# A minibinder against a Streptomyces enoyl-CoA hydratase/isomerase family protein

Target sequence: MDAREAEATKSPWPSTCATPAARKRIFCQPEVAIGIVPGGGGSDRLARLLGRDRALEAVLTSQDYDAERAEQYGWVTRAVPDAELDDFVDGVAARIASFDKESVLGARAQINRSTLPPVADLRASWAEFVDSVTWQGFQARVP

Starting binder: DRRERARELFFEALRLMDEFIDRFIFASDDDDSGEALDILFSFASRLVRAYFDGRSEEELEEVIREIKSLFREARQ

Predicted complex (target, then binder):
Amino acid sequence: MDAREAEATKSPWPSTCATPAARKRIFCQPEVAIGIVPGGGGSDRLARLLGRDRALEAVLTSQDYDAERAEQYGWVTRAVPDAELDDFVDGVAARIASFDKESVLGARAQINRSTLPPVADLRASWAEFVDSVTWQGFQARVP
Amino acid sequence: DRRERARELFFEALRLMDEFIDRFIFASDDDDSGEALDILFSFASRLVRAYFDGRSEEELEEVIREIKSLFREARQ
């Protein structure tokens, strides 16, 4: 579980963007395996990043994906050696920071408008997640 | 019982997250779902991780403190 937790909580980029990842990092959508549904936009986001069939695979099997597979699927922009990750991210950030802020933010807004899930979908998914924690399957797995 | 305490903290954290999201994220007329997505991702992943972490009480208490801080900031 801890590898899946680490993936879910660490990103140098907004959660709405594919990000680079350390080669050793593991990606997983764990909710179905523990008796609940994704509430953090996981299903909504992954469907847009991976396409329908790969998102169904990732969510419904709850299997682990290594960073290379995540890169192939489009879950992350690239897998890099662990020792190189911080420098790689810093380099990307420095390059973006070298351009005019209005241009960078404007382009990001255009991409987000085209690709982010509608708020209504996120609201529905969150409500479904909140409801799912009351389900017997999840309650039976509480430690 | 340590398990019962962690369960209580989990549902308290969930209740606070749900209230915050309802009041400050979904009640907003802002069409930009990027911020909503970031907050939802952070909340859901923190809850799921804390539930299965061997230090779940500590993590859940920290989550609760952070949510309460977010409430204070949002009221300003």

All structures and effects described here came from computational prediction, and none was confirmed by experiment.

## The two helices

Trial 1 combined L to Y at position 14, S to M at 33, Y to P at 51 and D to K at 53, and came out far behind the starting design in the prediction. The binder's Y51 had rested against target F138, R141, V142 and P143, whereas proline only grazed the last two and may have distorted the second helix. M33 also gave up serine's hydrogen bond to the backbone of target P117. The pose moved, and the loss could not be assigned to one substitution.

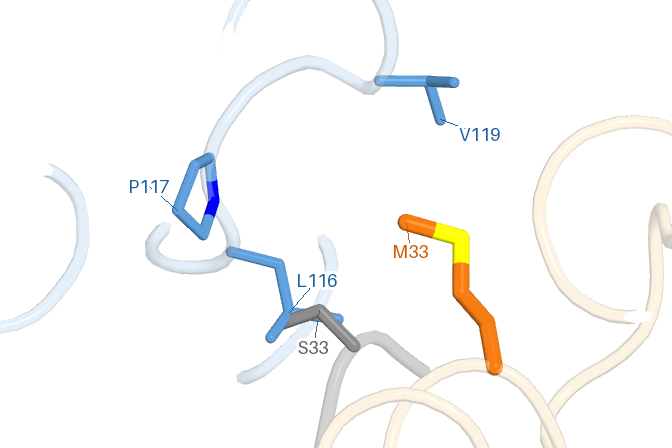
S to M at position 33 near target L116, P117 and V119, with the old binder laid onto the new pose, the old side chain gray, the new one orange and target residues blue. These views use one predicted model apiece and draw its polar contacts as dashes; some don't hold up in repeat predictions, and the text doesn't count them.

Trial 2, F to K at position 11 and M to K at 17, was computed to be strongly unfavorable. In the first helix, F11 had brushed target V133 and Q139, and M17 had leaned on target W126. The variant could not be placed reliably, perhaps because lysines brought charge to a largely nonpolar surface.

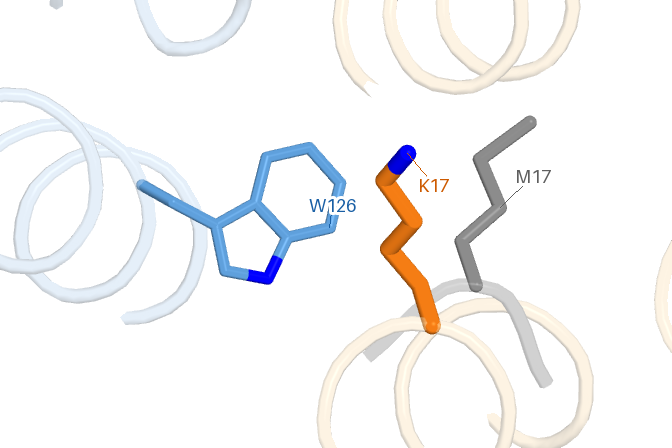
M to K at position 17, with target W126.

Trial 3, F to W at position 41, was computed to be about neutral. This second-helix residue traded contact with target S15 for glancing contact with Q29 and G40, while binder D22 lost its salt bridge to target R123. The larger ring apparently found little to hold.

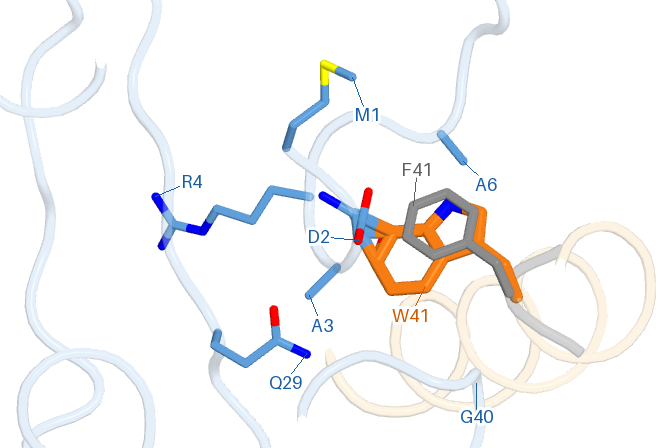
F to W at position 41, with target Q29, G40 and residues from the start of the chain.

Trial 4 made F to D at position 10, I to V at 21, L to M at 37 and Y to R at 51, and was heavily disfavored by the calculation. No dependable pose emerged. Binder F10 and Y51 had both met target F138, so replacing these rings with charges plausibly undid a hydrophobic cluster, though the milder substitutions may have contributed.

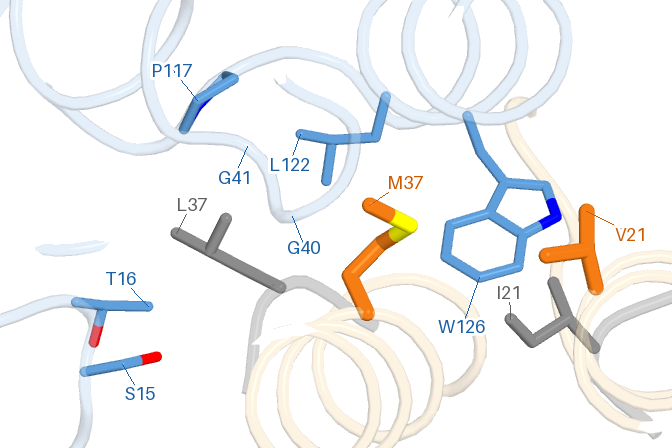
L to M at position 37 and I to V at 21, laid onto the earlier pose, near target G40, G41, L122 and W126.

In trial 5, L to Y at position 14, S to I at 33, D to S at 38 and R to S at 49 came out far behind in the prediction. Again the placement was uncertain. Of the replaced residues, only L14 and S33 had engaged the target consistently. Tyrosine may have been too bulky beside target V130 and V133, and isoleucine could not supply serine's side-chain hydrogen bond. The starting design remained the current lead.

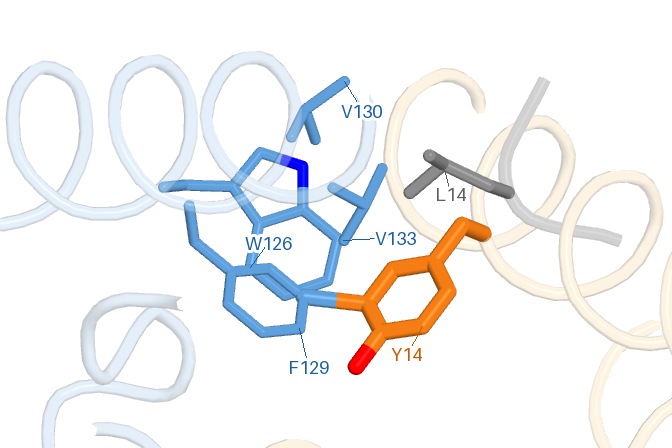
L to Y at position 14, with target W126, F129, V130 and V133.

Trial 6, R to Y at position 49, was favored by the calculation. Neither side chain made lasting contact with the target, so direct interactions did not explain the gain. Elsewhere, binder D38 settled against target P14 and S15, and binder F52 reached target F138, suggesting an indirect effect on the second helix. This variant became the current lead.

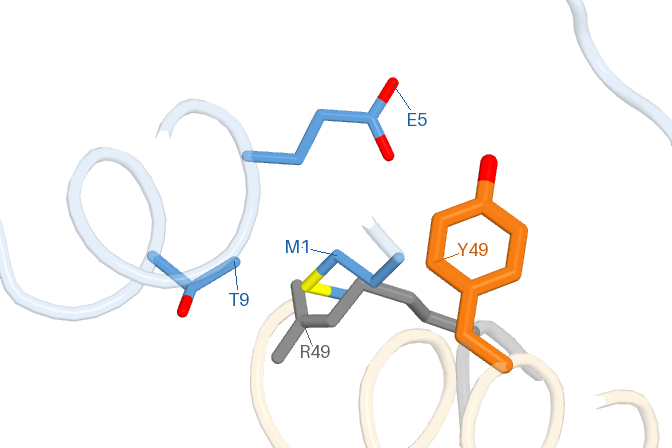
R to Y at position 49, with target M1, E5 and T9.

## The connecting loop and its neighbors

Trial 7, M to V at position 17, A to N at 27, S to L at 33 and L to I at 47, was computed to be unfavorable. V17 still met target W126, but I47 lost leucine's contact with target F129, and N27 lost a faint one with R123. L33 stayed against target V119 without the hydrogen bond to P117. Several small losses may have added up.

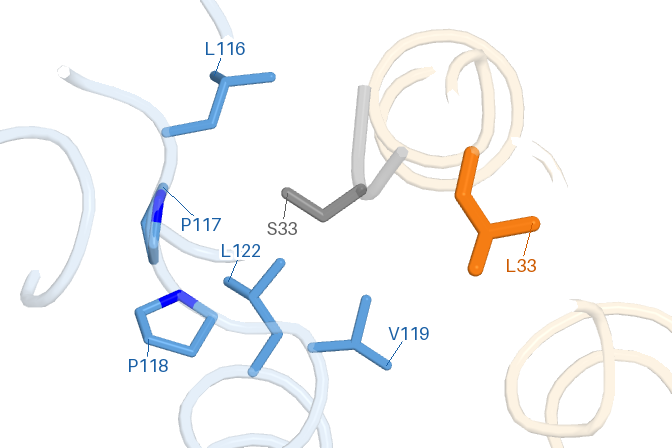
S to L at position 33, with target L116, P117, P118, V119 and L122.

Trial 8, F to E at position 26, came out behind in the prediction. This loop phenylalanine had covered target V119, L122 and R123, and glutamate engaged none of them steadily. The binder shifted, with I25 moving onto V119 and R123 and S33 losing its hold. In this setting, the ring appeared to anchor the loop.

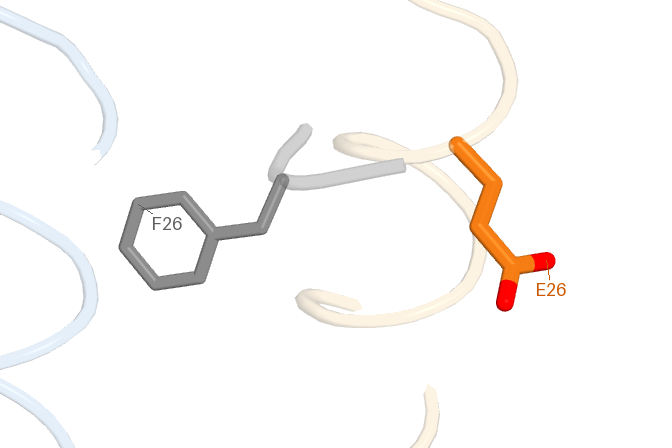
F to E at position 26, with the old binder laid onto the new pose and no target residue close enough to draw.

Trial 9 paired F to N at position 26 with Y to W at 49 and was disfavored by the calculation. Neither new residue held the target, the pose shifted, and binder S33 again came loose. The resemblance to trial 8 pointed to the missing phenylalanine, although W49 was not tested alone.

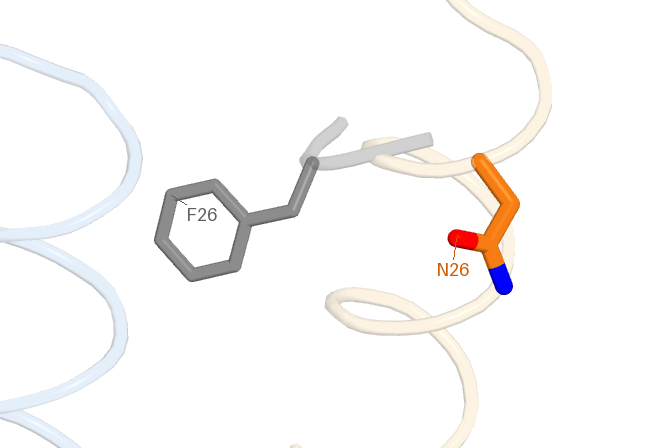
F to N at position 26, with the old binder laid onto the new pose and no target residue within drawing range.

Trial 10 brought together I to F at position 21, F to E at 26, F to Y at 41 and F to L at 52, and was computed to be favorable. Where I21 had met only target W126, F21 also covered L122 and R123. In the shifted pose, E26 formed a salt bridge with R123. One reading is that F21 took over the old loop ring's hydrophobic role, making glutamate workable.

On the second helix, Y41 lay along target G39 to G41 and hydrogen-bonded to the G41 backbone, which glycines leave accessible. L52 kept target I34 and F138 while exchanging V142 and P143 for R141. Individual contributions were unresolved, and all four substitutions entered the current lead.

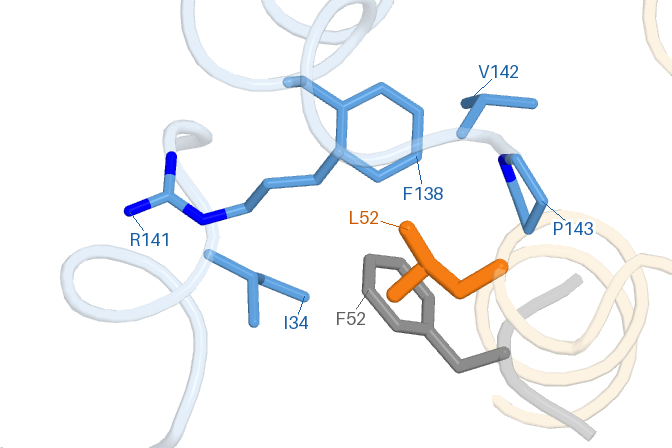
F to L at position 52, with target I34, F138, R141, V142 and P143.

## Along the second helix

Trial 11, D to R at position 38 and S to M at 45, came out ahead in the prediction. R38 gave up aspartate's salt bridge to target R45 and only skimmed that residue and S15, which hardly explained a gain. M45, however, reached target I36, a suitable nonpolar partner, where serine had met P12 and W13. The pose adjusted, and binder D30 gained a hydrogen bond to the backbone of target V119. Both substitutions were carried into the current lead, with neither tested separately.

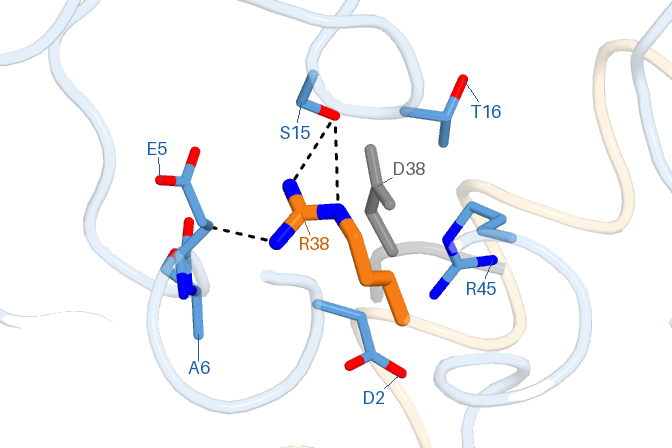
D to R at position 38, with target residues including S15, T16 and R45.

Trial 12 made R to Y at position 3, E to R at 35, Y to F at 51 and L to V at 52, and was disfavored by the calculation. Y3 settled on target P143, R35 lost a marginal contact, and F51 kept tyrosine's partners. The shorter V52 retained target F138 but no longer reached I34 or R141, making it a plausible source of the loss.

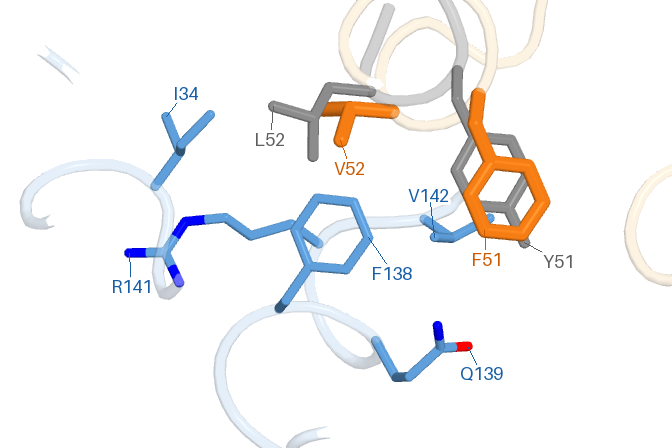
L to V at position 52 and Y to F at 51, with target I34, F138, Q139, R141 and V142.

In trial 13, R to Q at position 3, G to A at 34, L to F at 37 and R to Q at 38 were together computed to be unfavorable. Q3 hydrogen-bonded to the backbone of target P143, while A34 and Q38 stayed peripheral. F37 added target G39 and W126 to leucine's G40 and L122. Yet the binder lost its D18 salt bridge, its D30 hydrogen bond and the contact of F21 with L122, so the extra bulk may have displaced better interactions.

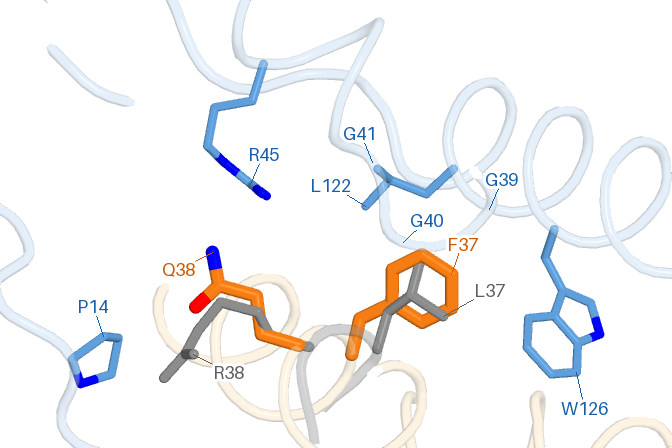
L to F at position 37 and R to Q at 38, with target P14, G39, G40, G41, R45, L122 and W126.

## Around target W126

Trial 14, A to S at position 44, came out behind in the prediction. Alanine had nestled against target W126 and F129, whereas serine kept only F129, and binder D30 and S33 both let go of target V119. A hydroxyl probably suited this aromatic niche less well than a methyl group.

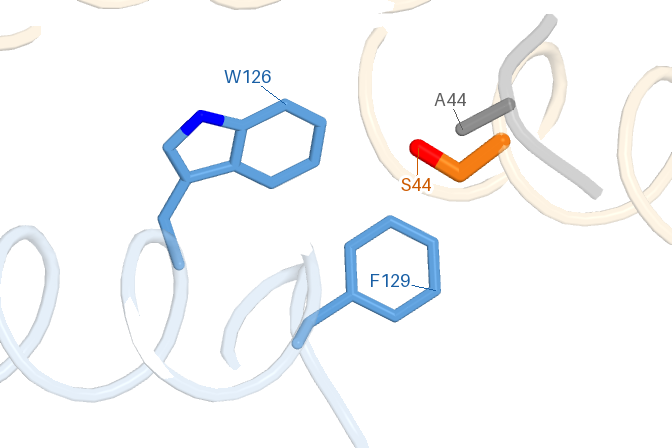
A to S at position 44, with target W126 and F129.

Trial 15, D to L at position 18, was strongly disfavored by the calculation. This first-helix aspartate had formed a salt bridge with target R123 and a hydrogen bond with W126. Leucine could lie against W126 but supplied neither bond, and binder E26 also lost R123. The carboxylate seemed to organize the polar edge of the interface.

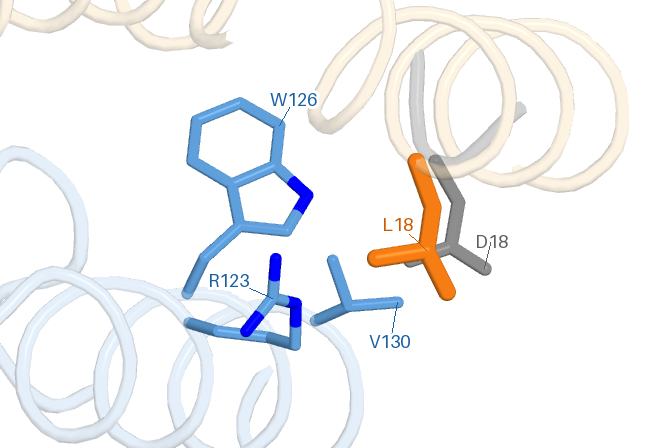
D to L at position 18, with target R123, W126 and V130.

Trial 16, F to M at position 11, L to Y at 37, R to Y at 38 and L to F at 52, was computed to be highly unfavorable. M11 added target V133, Y37 hydrogen-bonded to the backbones of target G39 and L122, Y38 reached target K10 to P12, and F52 kept leucine's partners. However, binder E26 lost target R123 and D30 lost V119. As in trial 13, a ring at position 37 accompanied broken polar contacts nearby, though its responsibility remained unproven.

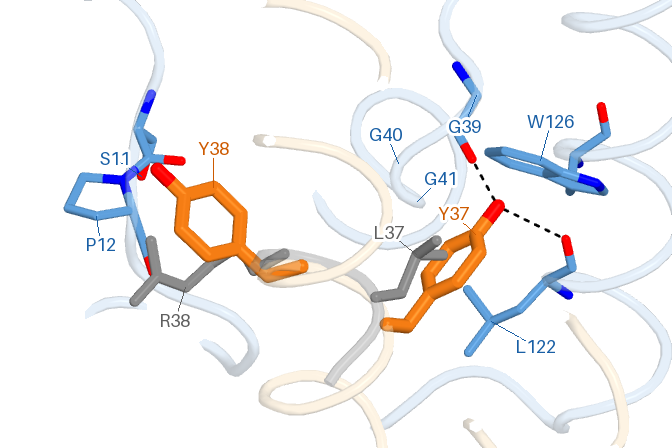
L to Y at position 37 and R to Y at 38, with target S11, P12, G39, G40, G41, L122 and W126.

## What the target wants from a binder

The best design came from trial 11. It carried F21, E26, R38, Y41, M45, Y49 and L52, and came out far ahead of the start in the prediction, with a confidently modelled interface.

Its sequence: DRRERARELFFEALRLMDEFFDRFIEASDDDDSGEALRILYSFAMRLVYAYLDGRSEEELEEVIREIKSLFREARQ

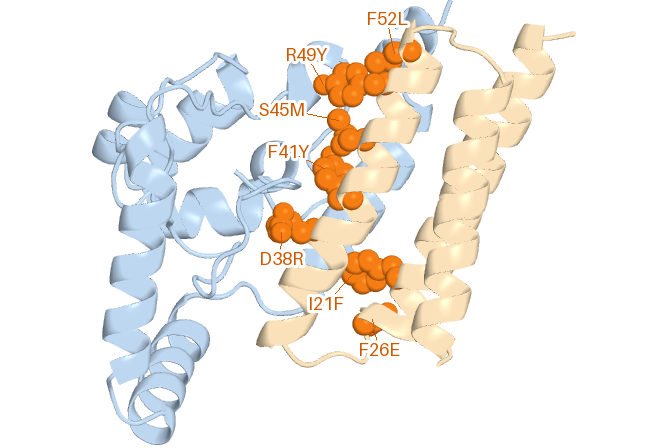
The whole final complex, with the target pale blue, the binder pale orange and side chains that differ from the start as orange spheres.

The predictions favored nonpolar coverage of target L122, W126 and F129, supplied by binder M17, F21, L37, L40 and a small A44. A second hydrophobic group, binder F10, V48, Y51 and L52, gathered around target F138, with M45 on target I36 and Y49 now against I34. Binder Y41 combined ring contacts with hydrogen bonds to target E31 and the G39 backbone. Beside this core, target R123 was best met by acidic residues at binder positions 18, 22 and 26, with the clearest evidence for D18.

Single substitutions argued against a nonpolar residue at position 18, a hydroxyl at 44, and losing the ring at 26 without compensation such as F21 may have provided. Less certainly, because they came in combinations, the predictions disfavored charges at positions 10, 11 and 17, tyrosine at 14, large nonpolar residues at 33, rings at 37, proline or arginine at 51, and valine at 52.